# Fitting a nanobody to a DUF4387 domain-containing protein

How can a binder cover nonpolar side chains while accommodating the charges around them? This site on a DUF4387 domain-containing protein poses that problem: its strands and loops set phenylalanine, leucine and valine beside arginine, lysine and aspartate. All structures and binding effects here are computed, and none has been tested experimentally.

Target sequence: MSKLVELASTIRSKNAGVDHITFDILFSDPAAYEQVKASHVLTPERVAGLYHVAPERVVRFVTFDPARAIKFTIRRDQPSGSPGEGDVMGSQQYAPLLDLEVSG

Starting nanobody (VHH): EVQLVESGGGLVQPGGSLTLSCAASGFTGEFDFMAWYRQAPGKKRELVAGVLDDDMKLYMDSVKGRFTISRDNAKNSVYLQMNSLRAEDTAVYYCAAYDLDDDTDDYEYWGQGTLVTVSS

Predicted structure:
Amino acid sequence: MSKLVELASTIRSKNAGVDHITFDILFSDPAAYEQVKASHVLTPERVAGLYHVAPERVVRFVTFDPARAIKFTIRRDQPSGSPGEGDVMGSQQYAPLLDLEVSG
Amino acid sequence: EVQLVESGGGLVQPGGSLTLSCAASGFTGEFDFMAWYRQAPGKKRELVAGVLDDDMKLYMDSVKGRFTISRDNAKNSVYLQMNSLRAEDTAVYYCAAYDLDDDTDDYEYWGQGTLVTVSS
Repeated sequence: MSKLVELASTIRSKNAGVDHITFDILFSDPAAYEQVKASHVLTPERVAGLYHVAPERVVRFVTFDPARAIKFTIRRDQPSGSPGEGDVMGSQQYAPLLDLEVSG
Repeated sequence: EVQLVESGGGLVQPGGSLTLSCAASGFTGEFDFMAWYRQAPGKKRELVAGVLDDDMKLYMDSVKGRFTISRDNAKNSVYLQMNSLRAEDTAVYYCAAYDLDDDTDDYEYWGQGTLVTVSS
């Protein structure tokens, strides 16, 4: 088992407007990218659960082979900087992704 | 009709520099990913560098520190600055652009290629 942060070359998030936040996971190692895809650690359902949102709130989810990238967007019910978040730019919202366990 | 046109290829000496440009026409909006690929004779096509719509960039290991990708979303253009060129960088370079929000069958677009030759 490996953590997502050990396999990805970049994990980031940022606000997309006032009520959306976008996440990018990029891989420089093709084998790591294929391992993460095969594990299904990142799916619309898994990220909805991780971020405690209804599945309809995952408004974009793309596995994009040409860039070895996984990208998803969540529509928030509350403005950025909600209680307990503390990140008005949305740049720290990727933190729950770092320790995800990836099989293989 | 979406068209990608590359320019800037040519013959250059080792250690030299070139700037590749690619302009997309016939597309309204922004591509999700724009990239440069290359293919040397007898070799598989490989991703050289790419840039996402939020300006997140990736590079193959052998070009890191030597090549810089950038994009101009207002012009739907992508550029590759190639410095410290080596003989192994000789290849046909292809521009690619990807529209992941389009639900049509045509999610990817390719240019015709521009030749870069690095030779003494």

Numbering is sequential along each chain and follows no antibody scheme. Each round is compared with the working design, the best so far. This is initially the starting nanobody, which has no reliably modelled position on the target.

## The CDR loops

Problem 1. What does L58K, which adds a positive charge to CDR2, do?

Solution. It is predicted to be neutral, so L58 stays. Neither version can be placed reliably on the target, leaving no contacts to compare.

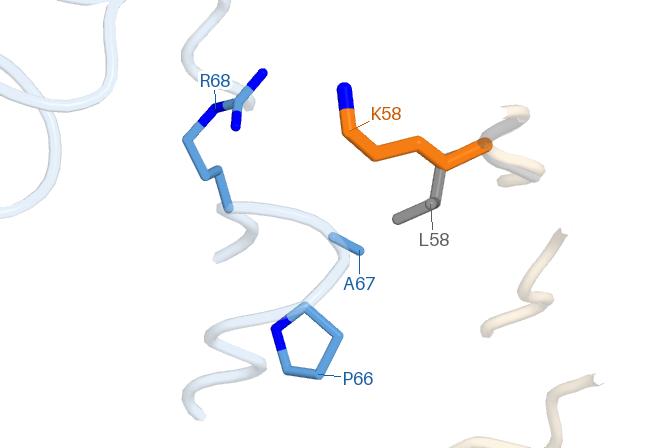
L58K near target P66, A67 and R68, with the old binder laid onto the new pose; close-ups show old side chains in gray, new ones in orange and target residues in blue. The close-ups each come from a single predicted structure, whose polar contacts are dashed; a bond that most other predictions lack is treated as absent in the text.

Problem 2. What does the same substitution do in CDR3, as L100K?

Solution. Computed binding is about level, and L100 remains. The binder's placement is uncertain with either a nonpolar or a charged side chain here.

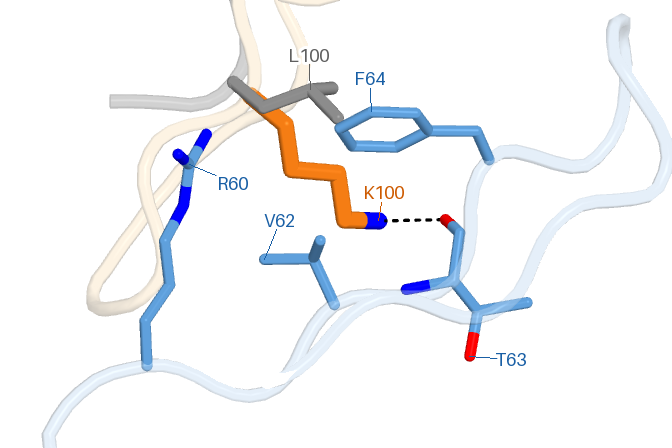
L100K beside target R60, V62, T63 and F64.

Problem 3. How does F33R in CDR1 fare?

Solution. Predicted affinity falls, so F33 is retained. A flexible cation replaces an aromatic ring, but there are no dependable contacts to explain the loss.

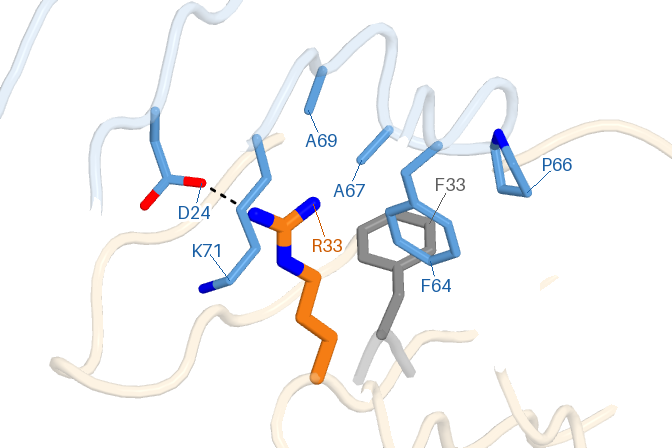
F33R with target D24, F64, P66, A67 and K71.

Problem 4. What follows from L58V in CDR2?

Solution. Predicted affinity holds steady, and the working design stands. The shorter, still nonpolar valine leaves the binding geometry unresolved.

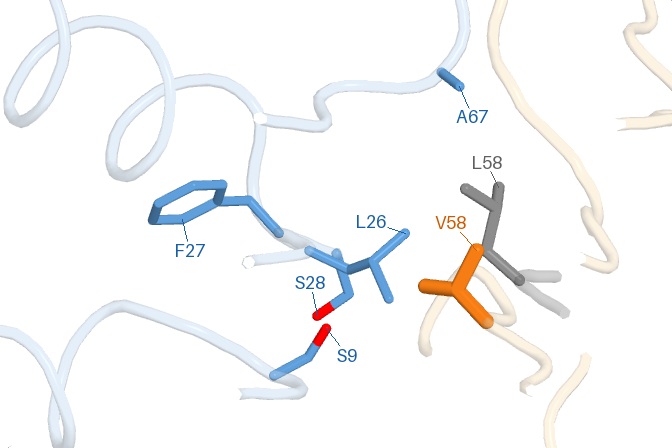
L58V near target L26, F27, S28 and A67.

Problem 5. What is the effect of M56L, also in CDR2?

Solution. The modelled interface improves greatly, and L56 enters the working design. The nanobody now takes a defined position, with L56 against target L26 and the side chains of R12 and D24. Leucine is branched and less flexible than methionine, so it may fill this patch of strand surface while giving up less freedom of movement.

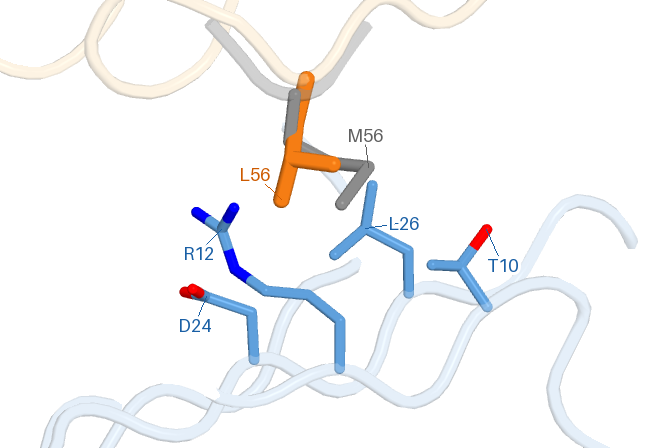
M56L with target T10, R12, D24 and L26.

## CDR3 and the surface around target F64

Problem 6. What happens when L100I, T104L and D106I are made together?

Solution. Computed binding goes up, and all three are carried forward. Binder I100 lies against target F64 as leucine did, though its backbone hydrogen bond to target R60 is lost. Binder T104 and D106 had no lasting partners, whereas L104 rests on target R60 and I106 on F64. Elsewhere, binder D32 loses its salt bridge to R60.

Covering the phenyl ring and perhaps arginine's hydrocarbon stem plausibly outweighs the polar losses, but this round cannot divide the credit among the mutations.

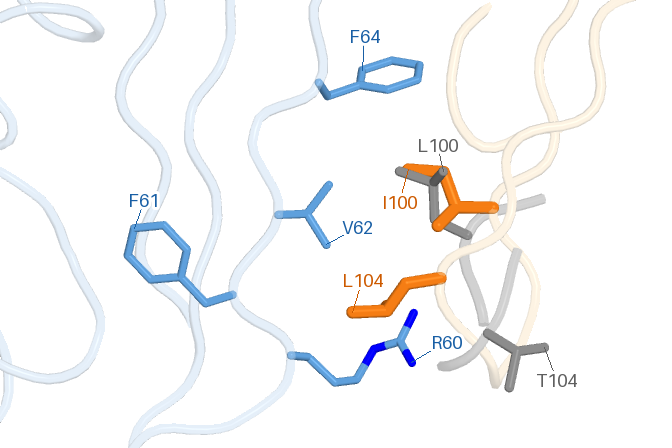
L100I and T104L beside target R60, F61, V62 and F64.

Problem 7. Does removing a CDR3 hydroxyl with Y98F matter?

Solution. The mutation is predicted to be neutral, and Y98 stays. Either ring lies against target F64 and P66, suggesting that the hydroxyl adds little to this contact.

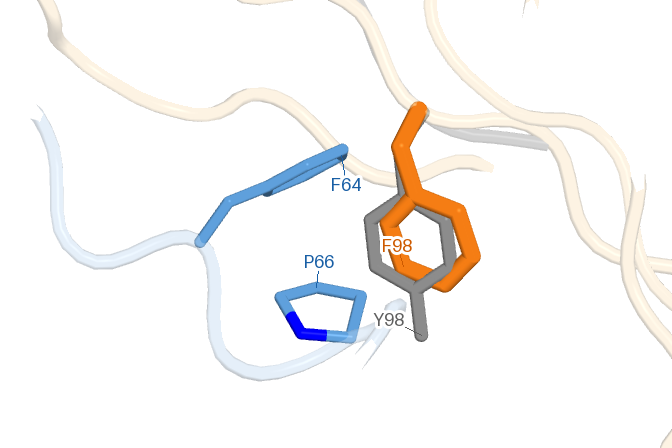
Y98F with target F64 and P66.

## CDR2 and the surface around target L26

Problem 8. How does the design respond to L56H?

Solution. The modelled interface deteriorates, so L56 is kept. Leucine meets target R12, D24 and L26. Histidine holds on to L26 and touches T10, but leaves the charged pair. Its flat, polar ring may fit this surface less well than leucine's forked tip.

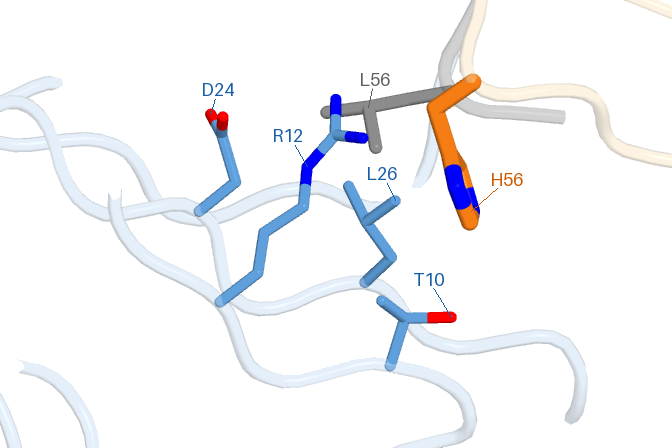
L56H with target T10, R12, D24 and L26.

Problem 9. What about L56I, which substitutes an isomer?

Solution. Computed binding goes down, and leucine stays. Isoleucine still reaches target R12, D24 and L26 and adds T10, so the contacts alone do not explain the result. Branching next to the backbone may make the same neighbours harder to fit.

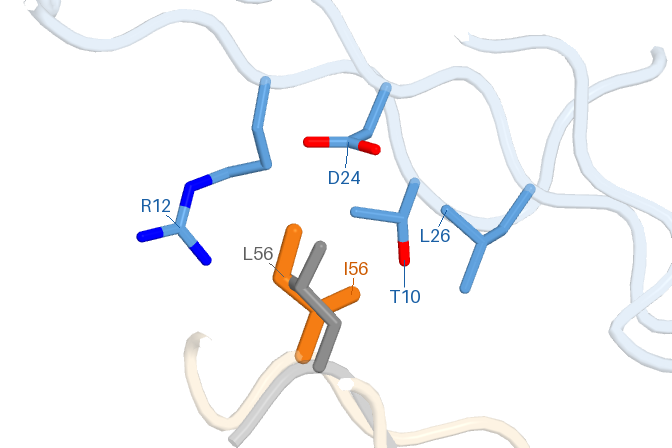
L56I beside target T10, R12, D24 and L26.

Problem 10. What does L58K do in the present working design?

Solution. Predicted affinity rises, and K58 is adopted. Leucine only grazed target A67 and R68. Lysine lies along target L26 and hydrogen-bonds to the backbone of F27 and A67, which apparently compensates for the nearby positive charge of target R68. Elsewhere, binder D54 and D55 gain salt bridges to target K14, and binder I100 forms a backbone hydrogen bond to target R60.

The same mutation made no predicted difference in round 1. Its long stem and hydrogen-bonding tip probably help only once other residues hold the binder in place.

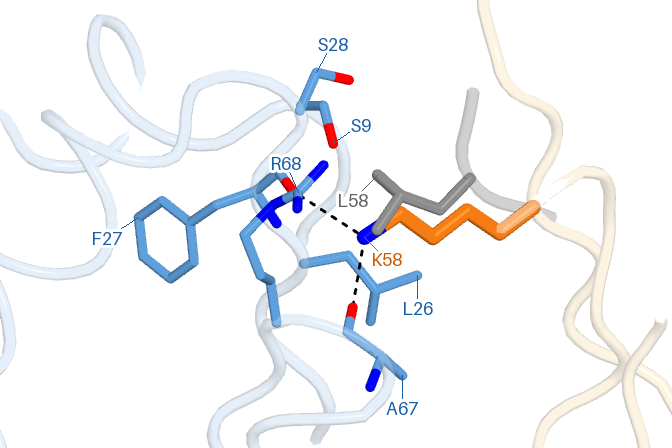
L58K with target L26, F27, A67 and R68.

## The CDRs across the face of the site

Problem 11. With K58 in place, what does Y98F do?

Solution. Computed binding is essentially unchanged, and tyrosine remains. Both side chains cover target F64 and P66, again pointing to the ring as the useful part.

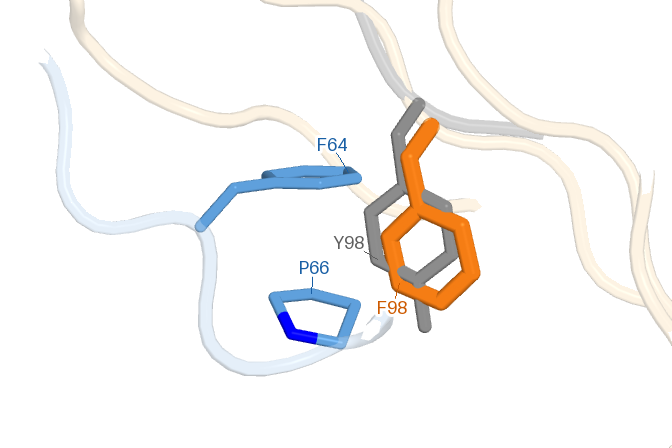
Y98F beside target F64 and P66.

Problem 12. How do L52F, D55G and K58R in CDR2 combine with Y107I in CDR3?

Solution. The set is predicted to be strongly deleterious and is discarded. Binder F52 keeps leucine's contact with target F64 and exchanges D24 for A67 and K71. Glycine at 55 gives up aspartate's salt bridges to target R12 and K14. Binder R58 preserves the hydrogen bonds to the target F27 and A67 backbone, but leans on A67 instead of L26, still close to target R68. Binder position 107 has no steady partner before or after.

Binder D54 takes over from D53 both a salt bridge to target R12 and an unfavorable approach to D24. Binder D32 pairs with target R60, and binder F33 leaves target P66. Arginine's broad head may suit position 58 poorly, but no mutation is isolated here.

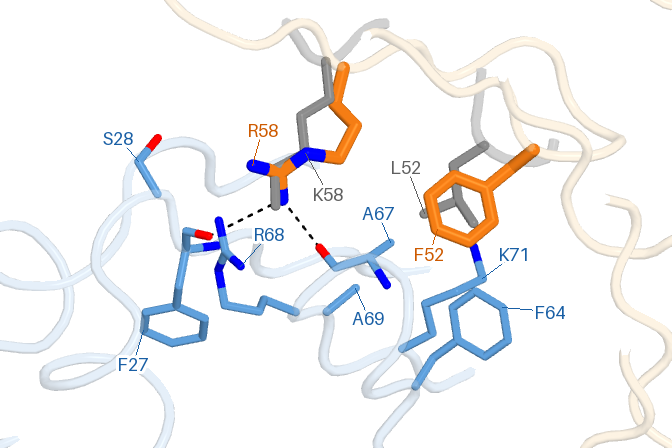
K58R and L52F among target F27, F64, A67, R68 and K71.

Problem 13. What results when L52F and D55G come with Y98F and Y107L?

Solution. The modelled interface improves, and all four join the working design. Binder F52 again trades target D24 for A67 and K71 while staying on F64, and G55 again forfeits the salt bridges. Binder F98 covers target F64 and P66 as tyrosine did, and position 107 still makes no lasting contact. Binder D54 replaces D53 beside target R12 and D24, this time adding a backbone hydrogen bond to target K14. Binder F33 loses touch with target P66.

The ring at 52 may cover more surface, and glycine may let the loop rearrange. Both mutations were also in round 12, however, so the contrast lies in lysine versus arginine at 58, the residues at 98 and 107, or their combination.

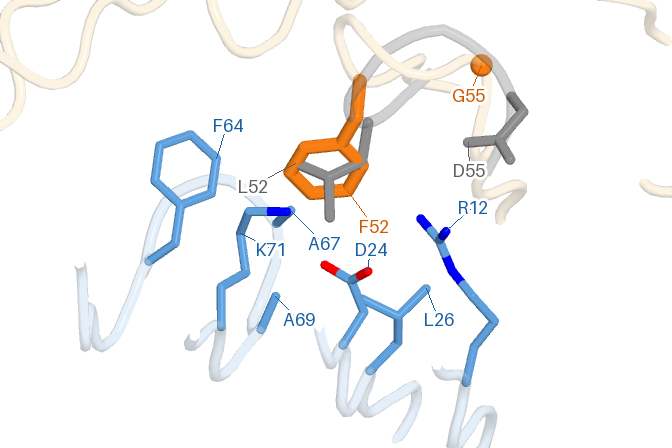
L52F and D55G with target R12, D24, F64, A67 and K71.

Problem 14. What is the effect of removing a CDR2 charge with K58Q?

Solution. Predicted affinity hardly moves, so K58 stays. Glutamine keeps the contact with target L26 and the hydrogen bonds to the F27 and A67 backbone, without placing a like charge near R68. Binder F33 gains target P66, and framework L47 gains target A67. Binder D54 swaps its backbone hydrogen bond to target K14 for a salt bridge. Reach and hydrogen bonding seem to matter more at 58 than charge.

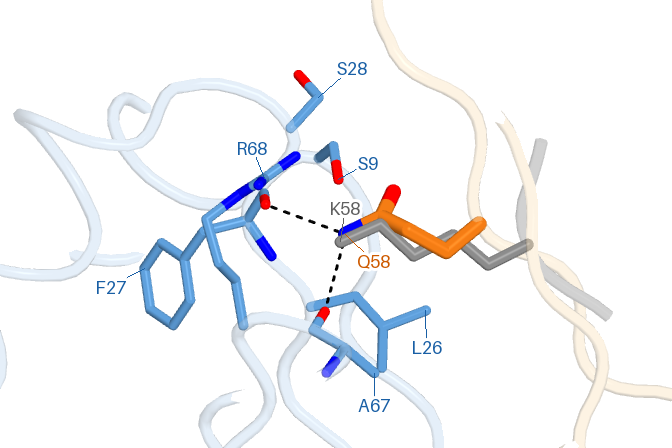
K58Q near target L26, F27, A67 and R68.

Problem 15. What do F33Q, F52I, F98E and L104Y do together?

Solution. Computed binding goes down sharply, and none is kept. In the working design, binder F33, F52 and F98 surround target F64 and between them reach P66, A67 and K71, while binder L104 rests on target R60 and V62. The variant cannot be placed reliably. Removing the aromatic cluster, partly for polar or charged groups, is a likely cause, although the individual effects are unknown.

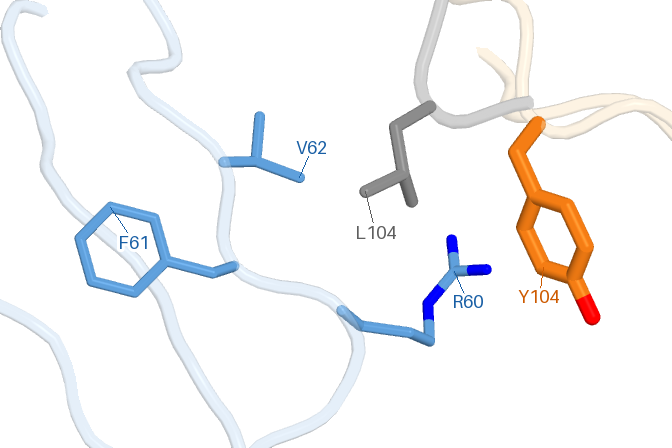
L104Y near target R60, F61 and V62, with the variant laid onto the earlier design's pose.

## The patches at target V62 and L26

Problem 16. What happens when I100L restores the starting residue in CDR3?

Solution. The mutation is predicted to be deleterious, so I100 remains. Isoleucine touches target V62 and F64 and makes a backbone hydrogen bond to R60, while leucine keeps only V62. Binder D54 also loses its backbone hydrogen bond to target K14. In this design, branching next to the backbone appears to suit position 100, the reverse of the preference at 56.

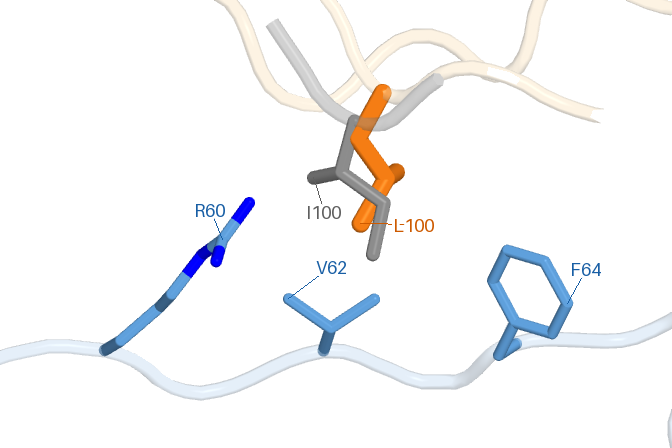
I100L with target R60, V62 and F64.

Problem 17. How does L56V in CDR2 fare?

Solution. Predicted affinity falls steeply, and L56 is retained. Valine touches target R12 but loses D24 and L26, probably because it is too short. Binder K58 also shifts from target L26 to A67, and the backbone hydrogen bond between binder D54 and target K14 disappears. A small truncation thus alters the neighbours' contacts too.

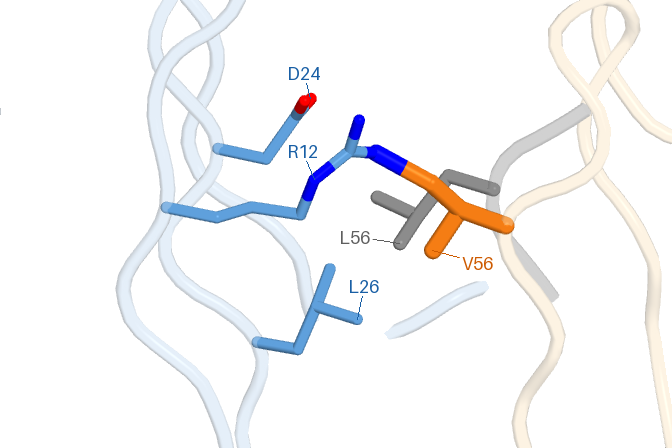
L56V beside target R12, D24 and L26.

Problem 18. What follows from L56F and K57N in CDR2 with L104G in CDR3?

Solution. The modelled interface deteriorates greatly, and the working design stands. Binder F56 keeps target R12 and L26 but exchanges D24 for T10. Binder N57 loses lysine's faint contact with target L26, and G104 merely brushes target V62, where leucine covered R60 and V62.

Elsewhere, binder F52 leaves target K71, and binder D101 gains a backbone hydrogen bond to target R60. Binder D54 moves away from target D24 and trades its backbone hydrogen bond to K14 for a salt bridge. An oversized ring at 56 and lost packing at 104 are both plausible causes, which this round cannot separate.

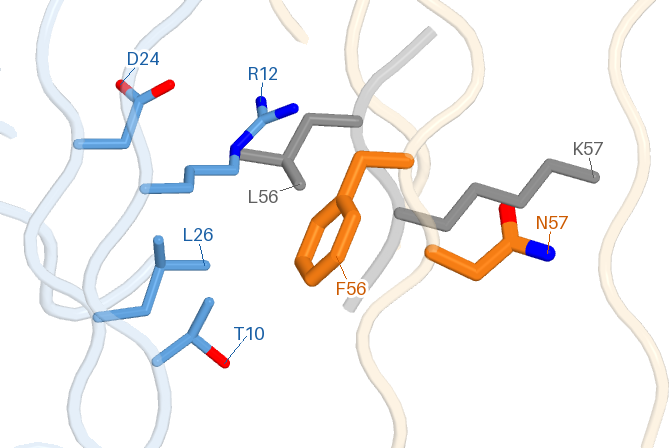
L56F and K57N with target T10, R12, D24 and L26.

## The whole interface

The best design is the one from round 13, with predicted binding far above that of the start. It carries L52F, D55G, M56L, L58K, Y98F, L100I, T104L, D106I and Y107L, and its interface is modelled with confidence.

Final nanobody: EVQLVESGGGLVQPGGSLTLSCAASGFTGEFDFMAWYRQAPGKKRELVAGVFDDGLKKYMDSVKGRFTISRDNAKNSVYLQMNSLRAEDTAVYYCAAFDIDDDLDILEYWGQGTLVTVSS

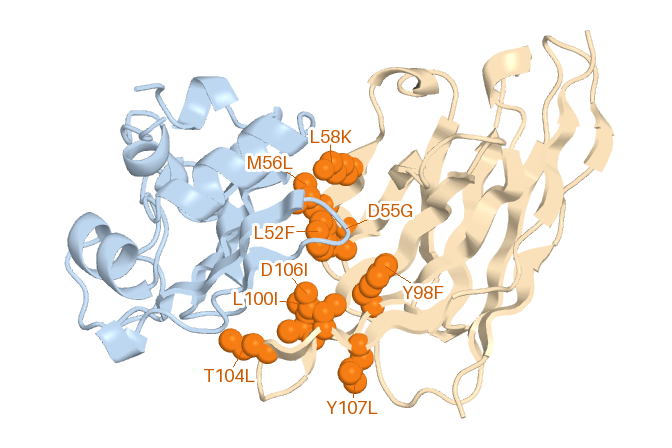
The whole final complex, with the target in pale blue, the binder in pale orange and side chains that differ from the start as orange spheres.

The predictions favor a nonpolar cover over target F64 and its neighbours. Binder F33, F52 and F98 supply aromatic rings, while I100, L104 and I106 spread aliphatic contacts from target R60 and V62 to P66. At binder position 100, isoleucine is preferred to leucine.

Around target L26, they favor leucine at binder position 56, which also spans target R12 and D24. Binder position 58 suits a long, slender hydrogen-bond donor, lysine or glutamine, that reaches the target backbone at F27 and A67. Further polar links come from binder D54, which engages target R12 and K14, and from framework Y37, which hydrogen-bonds to the backbone of target P66. Neither was varied.

The predictions argue against methionine, histidine, isoleucine or valine at binder position 56, and against arginine at 33. Stripping out the aromatic cluster, or using phenylalanine at 56, arginine at 58 or glycine at 104, also looks risky, though that evidence comes only from combined mutations.